A tryptophan near the end of the chain sits on a loop beside an otherwise helical surface of the target, a T2SS substrate NttA domain-containing protein from Pseudomonadota. The binder was a nanobody, numbered here sequentially along its chain, as is the target. All structures were modeled, and every verdict on binding is a prediction from those models, not a measurement.

Target sequence: MNVFNFGRMAGCLFLTVSIPAMANEVSREDWMNGMATALPAYFCKSDQYFRQCFNVTQIECEEMALSTTRICLAQNKNKLPAKLAMPDDGRQWGTVIGRCAGSAYGVSLHKKAVNSSKCNNADNWK

Starting nanobody: QVQLQESGGGLVQPGGSLRLSCAASGRISDAYAMSWFRQAPGKEREFVAVASTSVPLAFYADSVQGRFTVSRDDAKNTVYLQMNSLKPEDTAVYYCAIDDFGGFGPPIRYWGQGTQVTVSA

Here is the predicted structure of the unmutated complex.
């Protein structure tokens, strides 16, 4: 499910309370603003890799995740459609931005990475 | 899988320069980070540099900051380490590493075989 599915779309309503077909529409600007909030919150949940496997406080995690998310959004702004068809466009572009932001987070905080069996085993993380 | 081969090492005088290359035999378009490490005789392998492939971010060990630069040539599938103002303390076997996407968890890292750099008068 996409994190930013509150677009306005003629003819389609979503998971709402009464699910129109899946085609909600969200402007690029609104989607980018929503993503800048949602990705740091997701990355820095207490059970997430980016929170547990770097020697950071909650605030440090959120600040870095926001910084990398904003860089990645800016780099992709001209590739994003002017209006995103939710949920499919949100899922697709959320993956693009999430991969970019996560890798930049890891590179930026490489000196703080936790080297443990839990943190080094990909099976422990989603 | 990605196989990495370093080259460009050798003997150089203090103050000289070398450019190390790291050729990848597999696709590196999905790589998230490119790193260089080094290991001097009798010492543990130590971090030298890391660069993101996604954004223009790079970080260097304090001992090499300002002297070493990581870059890449996507057409040649090759990562570089430009080493300037070399010092005897830079003598080591240099290893490249490429981190591939591992989801929202730890990356999958691939290592090269290493190339010797010797800085002596």
């Amino acid at each position: 499910m996409n994190v930013f599915n509150f677009g306005r779309m003629a003819g389609c309503l979503f998971l709402t309370v009464s699910i129109p077909a899946m085609a909600n529409e969200v402007s690029r600007e609104d989607w980018m603003n929503g993503m800048a909030t949602a990705l740091p919150a997701y990355f820095c949940k207490s059970d997430q890799y980016f929170r547990q496997c770097f020697n950071v406080t909650q605030i440090e995690c959120e600040e870095m995740a926001l910084s990398t998310t904003r860089i990645c959004l800016a780099q992709n702004k001209n590739k994003l459609p002017a209006k995103l068809a939710m949920p499919d466009d949100g899922r697709q572009w959320g993956t693009v931005i999430g991969r970019c932001a996560g890798s930049a987070y890891g590179v930026s905080l490489h000196k703080k990475a936790v080297n443990s069996s839990k943190c080094n085993n990909a099976d422990n993380w989603k | 899988q990605v196989q990495l081969q370093e080259s460009g090492g050798g003997l150089v005088q203090p103050g000289g320069s070398l450019r190390l290359s790291c050729a990848a035999s597999g696709r590196i378009s999905d790589a998230y980070a490119m790193s260089w490490f080094r290991q001097a005789p009798g010492k543990e392998r130590e971090f030298v540099a890391v660069a993101s492939t996604s954004v223009p971010l790079a970080f260097y060990a304090d001992s090499v900051q300002g002297r070493f630069t990581v870059s890449r040539d996507d057409a040649k599938n090759t990562v570089y380490l430009q080493m300037n103002s070399l010092k005897p303390e830079d003598t080591a076997v240099y290893y490249c590493a490429i981190d591939d996407f591992g989801g929202f968890g730890p990356p999958i890292r691939y290592w090269g075989q290493g190339t010797q750099v010797t800085v002596s008068a």

The first design carried two CDR3 mutations, F104G and P106I. Binder F104 had packed against target Y42, F43, F50 and G98, and binder P106 against target Y49, N120, A122 and W125. The pair underperformed the starting nanobody in silico. Isoleucine kept most of the proline's partners, but glycine made no steady contact, and binder Y32 lost its hold on target R99 and S103. Removing a ring from an aromatic patch was a plausible cost, though neither mutation was tested alone.

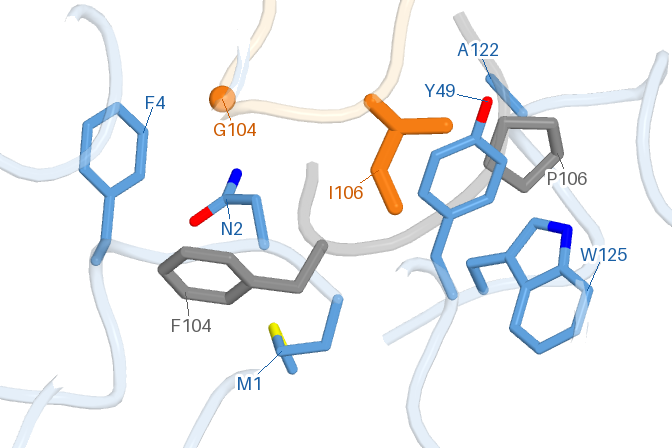
F104G and P106I near target Y49, A122 and W125, with the old binder overlaid on the new pose; old side chains are gray, new ones orange and target residues blue. Each close-up shows one of several predicted models, with close polar atoms joined by dashes; some don't hold up in repeat predictions, and the text doesn't count them.

In CDR2, V50G and F59L changed two residues that rested on target V107 and H110, with F59 also reaching target S108. This design underperformed the start by a wide margin in silico. The model could not place it reliably, so its contacts were unknown. Shrinking both side chains may have left too little to cover that stretch of helix.

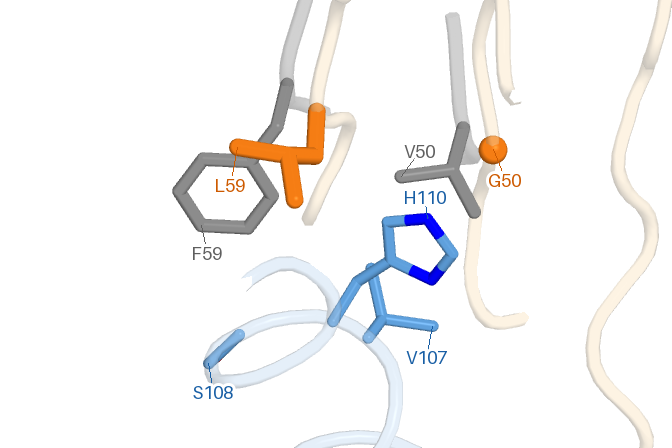
V50G and F59L with target V107, S108 and H110.

Y32F removed the hydroxyl from a CDR1 tyrosine that hydrogen-bonded to target R99 and packed against R99 and S103. It outperformed the start in silico and became the current lead. The phenylalanine had no steady target contact, while binder A31 now leaned on R99. A small shift in the loop may have helped, but the contacts did not clearly explain the gain.

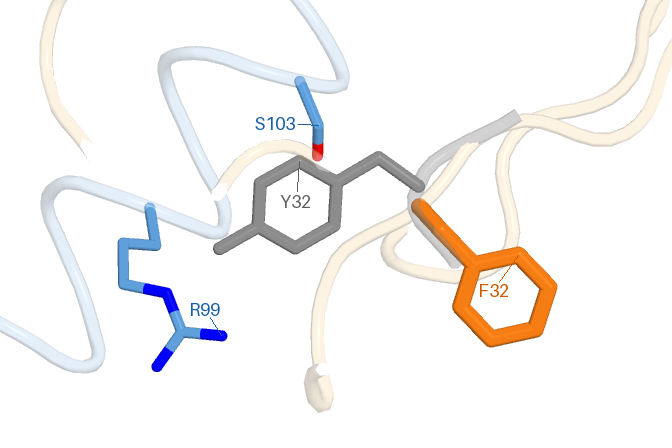
Y32F with target R99 and S103.

A31F then enlarged the CDR1 alanine that lay against target R99. In silico, it underperformed the current lead. The new ring found no lasting partner, suggesting that it could not fit where the methyl group had.

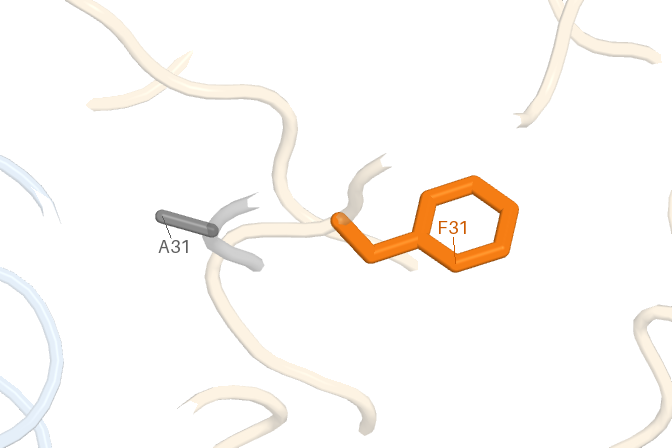
A31F, with the old binder overlaid on the new pose and no target residue near enough to draw.

G105S added a side chain to a CDR3 glycine that only grazed target Y49 and W125. The design heavily underperformed the current lead in silico. Serine brushed the same residues and target A122, which did little to explain the drop. The loop may have needed a backbone shape that glycine adopts more easily.

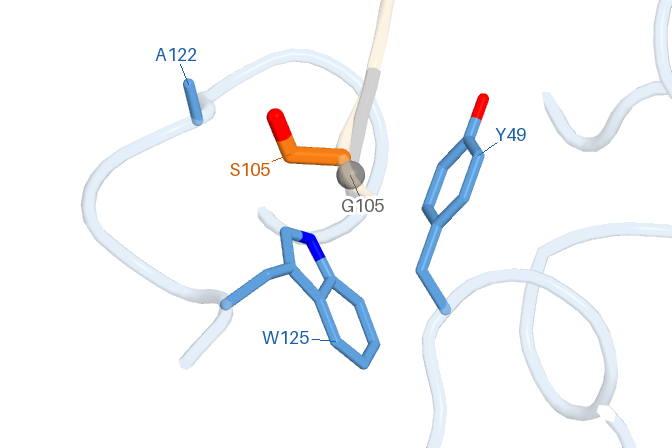
G105S with target Y49, A122 and W125.

The next design paired A33I in CDR1 with I108R in CDR3. The alanine had just reached target V107, and the isoleucine had no consistent contact. Together the mutations outperformed the current lead in silico, and both were carried forward. Binder I33 packed on target S103, G106 and V107, while binder R108 formed a salt bridge with target D123. Binder F101 also gained target F50 and G102, and binder F104 traded F50 for target L39. Filling space over small helix residues and pairing opposite charges could each have helped.

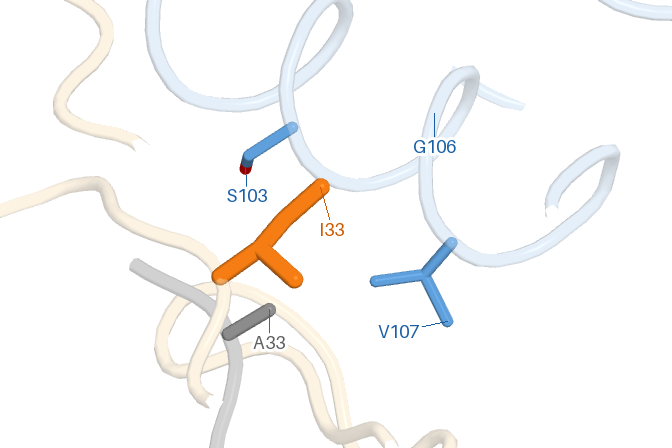
A33I with target S103, G106 and V107.

V50T and F59H made two CDR2 residues more polar. In the current lead, V50 touched target H110, and F59 touched target V107, S108 and H110. The design performed about level with that lead in silico and was not kept. Threonine held H110, histidine held V107 and H110, and binder L57 picked up target A104 and S108. Given the earlier glycine and leucine pair, shape seemed to matter more here than strict hydrophobicity.

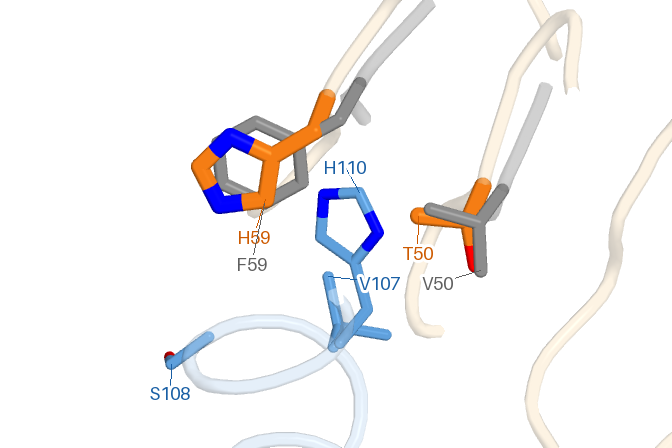
V50T and F59H with target V107, S108 and H110.

S54Y in CDR2 was combined with P106V in CDR3. The serine had packed on target C100 and hydrogen-bonded to target S103 and, through its backbone, Q75; the proline had lain against target Y49, A122 and W125. In silico, this design underperformed the current lead severely. No trustworthy pose emerged. Tyrosine may have crowded the serine's niche, or valine may have loosened CDR3.

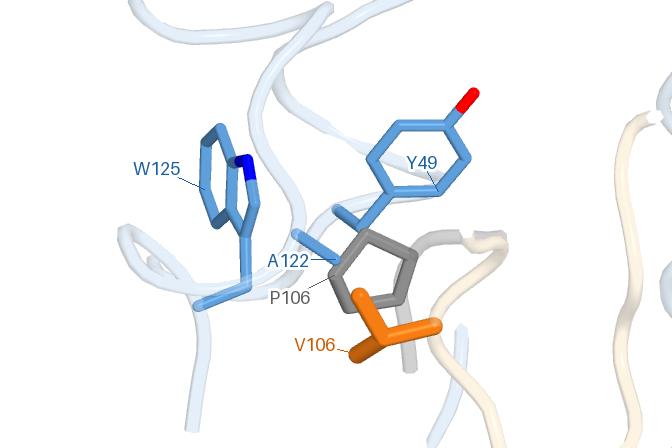
P106V with target Y49, A122 and W125.

L57Q and P107A replaced a CDR2 leucine that skimmed target A104, V107 and S108 and a CDR3 proline that packed on target Y49. The result substantially underperformed the current lead in silico. Glutamine made no steady contact, and alanine left Y49, only brushing target A122. Losing the proline's stiffness and its fit against an aromatic ring was one possible cause, inseparable from the loss of leucine.

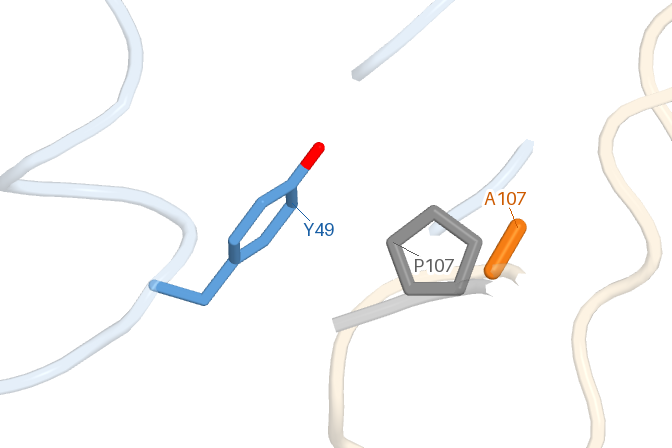
P107A with target Y49.

F32Y restored the CDR1 tyrosine, alongside R109Q in CDR3. The phenylalanine had lightly touched target S103, and the arginine had no regular partner. This combination outperformed the current lead in silico and replaced it. The backbone of binder Y32 now hydrogen-bonded to target S103, as did binder S52, and binder S54 gained a bond to the backbone of target C100. Binder Q109 made no steady contact, and binder F104 let go of target F43. The richer polar network may have helped. Since removing this hydroxyl had earlier been favorable, either its value depended on its surroundings or R109Q supplied the gain.

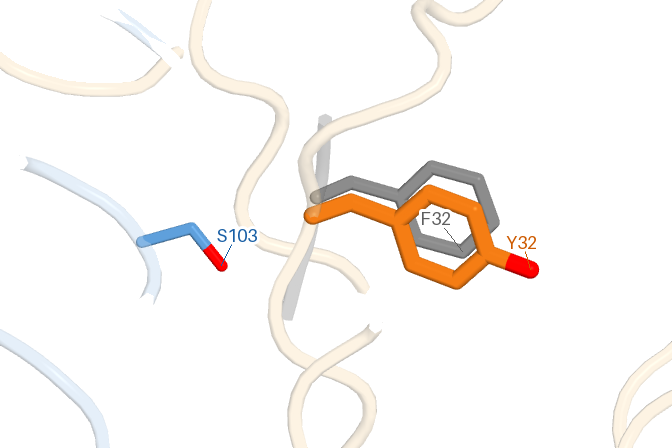
F32Y with target S103.

A31I and L57N changed the CDR1 alanine on target R99 and the CDR2 leucine at the edge of target S108. They underperformed the current lead by a long way in silico. Isoleucine still packed on R99, but asparagine had no steady partner, and binder V55 lost target I71 and A104. Extra bulk at binder position 31 or a polar amide at 57 may have disturbed the loops; both echoed earlier designs.

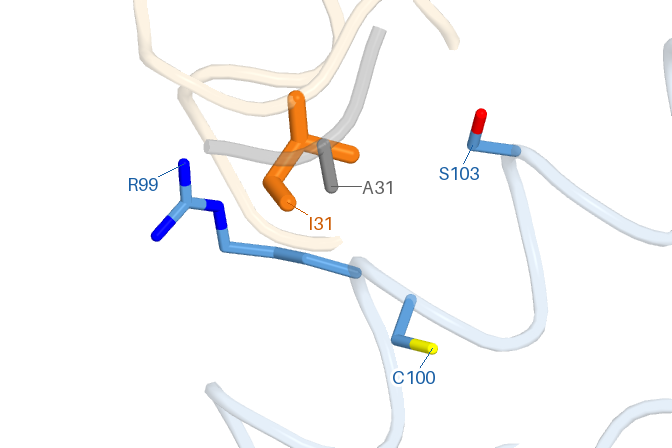
A31I with target R99, C100 and S103.

T53L altered a CDR2 threonine that had only a glancing contact with target S103. On its own, it sharply underperformed the current lead in silico. Leucine did not engage the target, binder S52 lost target S103 and V107, and a salt bridge from binder D30 to target R99 disappeared. The threonine probably helped position its neighbors.

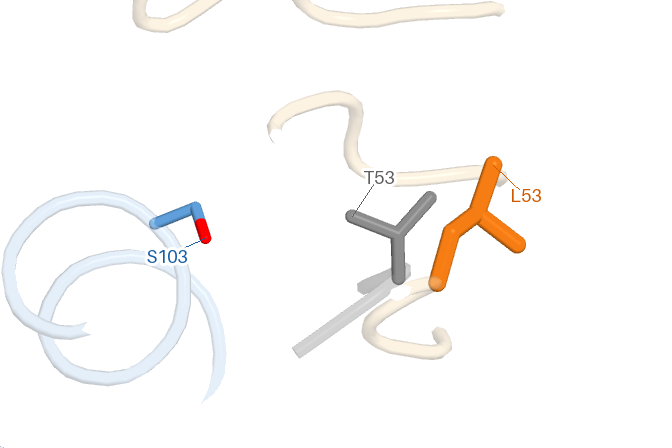
T53L with target S103.

F101Q was tried with P107A, both in CDR3. The phenylalanine had spanned target F50, R99, G102 and S103, and the proline had rested on target Y49. In silico, the pair greatly underperformed the current lead. Glutamine retained only S103, alanine had no stable contact, and the salt bridge to R99 was lost. A flexible amide was probably a poor substitute for the broad ring, although P107A could also have been responsible.

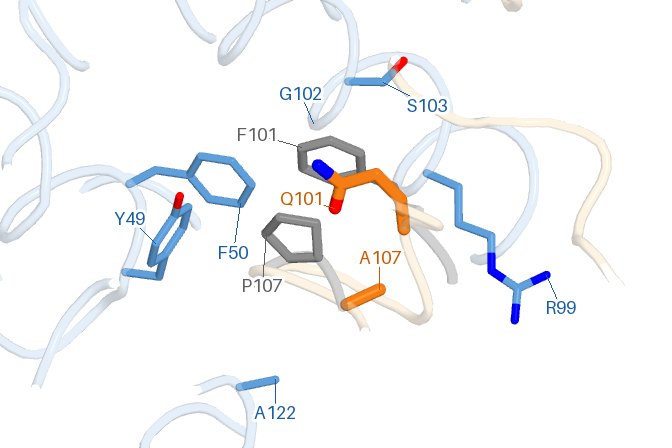
F101Q and P107A with target Y49, F50, R99, G102, S103 and A122.

S52H and S54V replaced two CDR2 serines that hydrogen-bonded to target S103. S52 also packed on target V107, while S54 bonded to target Q75 and C100 and touched A104. The design markedly underperformed the current lead in silico. Histidine bonded to S103 and the backbones of C100 and A104, but valine kept only packing on C100, and binder F101 and G103 lost target R99. The histidine's new bonds apparently could not offset the disruption around it.

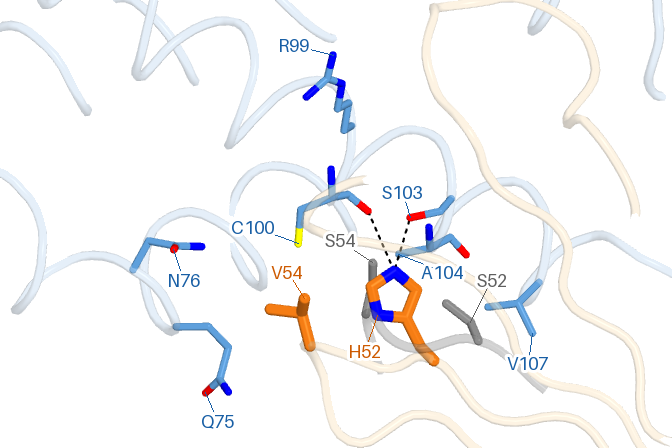
S52H and S54V with target Q75, R99, C100, S103, A104 and V107.

S54G and F104Y stripped the side chain from that same hydrogen-bonding CDR2 serine at 54 and added a hydroxyl to the CDR3 ring that lay on target L39, Y42, G94 and G98. This design underperformed the current lead by a large margin in silico. Glycine merely grazed target Q75 and C100, tyrosine had no steady contact, and binder S52 lost its bond to target S103. Either a broken polar network or a hydroxyl in a largely nonpolar pocket could have accounted for it.

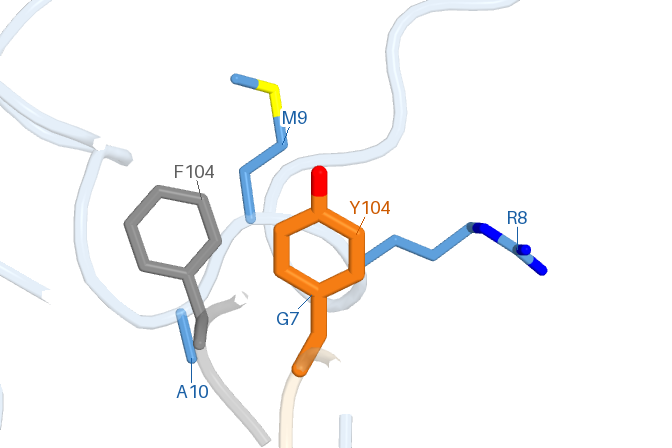
F104Y near target G7, R8, M9 and A10, with the old binder overlaid on the new pose.

The best design overall carried A33I, I108R and R109Q, with binder position 32 back at tyrosine. It far outperformed the starting nanobody in silico, and its interface was predicted with confidence.

Final nanobody: QVQLQESGGGLVQPGGSLRLSCAASGRISDAYIMSWFRQAPGKEREFVAVASTSVPLAFYADSVQGRFTVSRDDAKNTVYLQMNSLKPEDTAVYYCAIDDFGGFGPPRQYWGQGTQVTVSA

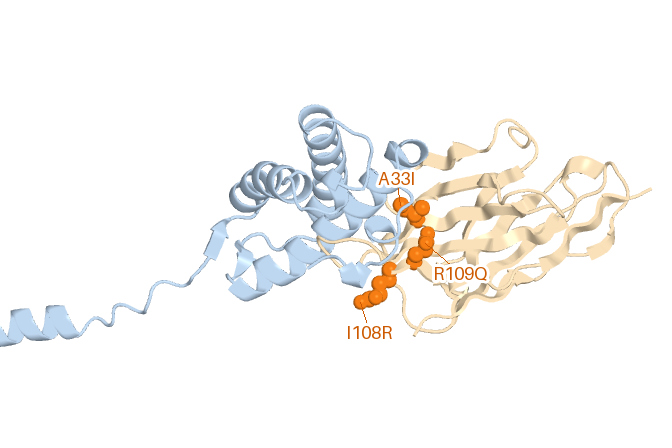
The final complex, with the target pale blue, the binder pale orange and side chains that differ from the start as orange spheres.

The predictions favored a binder that covered the target helix from R99 to H110 with closely fitted side chains. That meant isoleucine at binder 33 over target G106 and V107, small hydroxyl-bearing residues at binder 52 to 54 around target S103 and C100, and a branched residue at 50 with an aromatic ring at 59 near target H110. In CDR3, they favored phenylalanines at 101 and 104 against the target's nonpolar patches, and glycine at 105 followed by two prolines toward target Y49 and W125. Charges were paired, binder D30 with target R99 and binder R108 with target D123. The models argued against bulk at binder 31, leucine at 53 and serine at 105. Less certainly, because those mutations came in pairs, they disfavored amides at 57 and replacing the CDR2 serines or the CDR3 phenylalanines and prolines.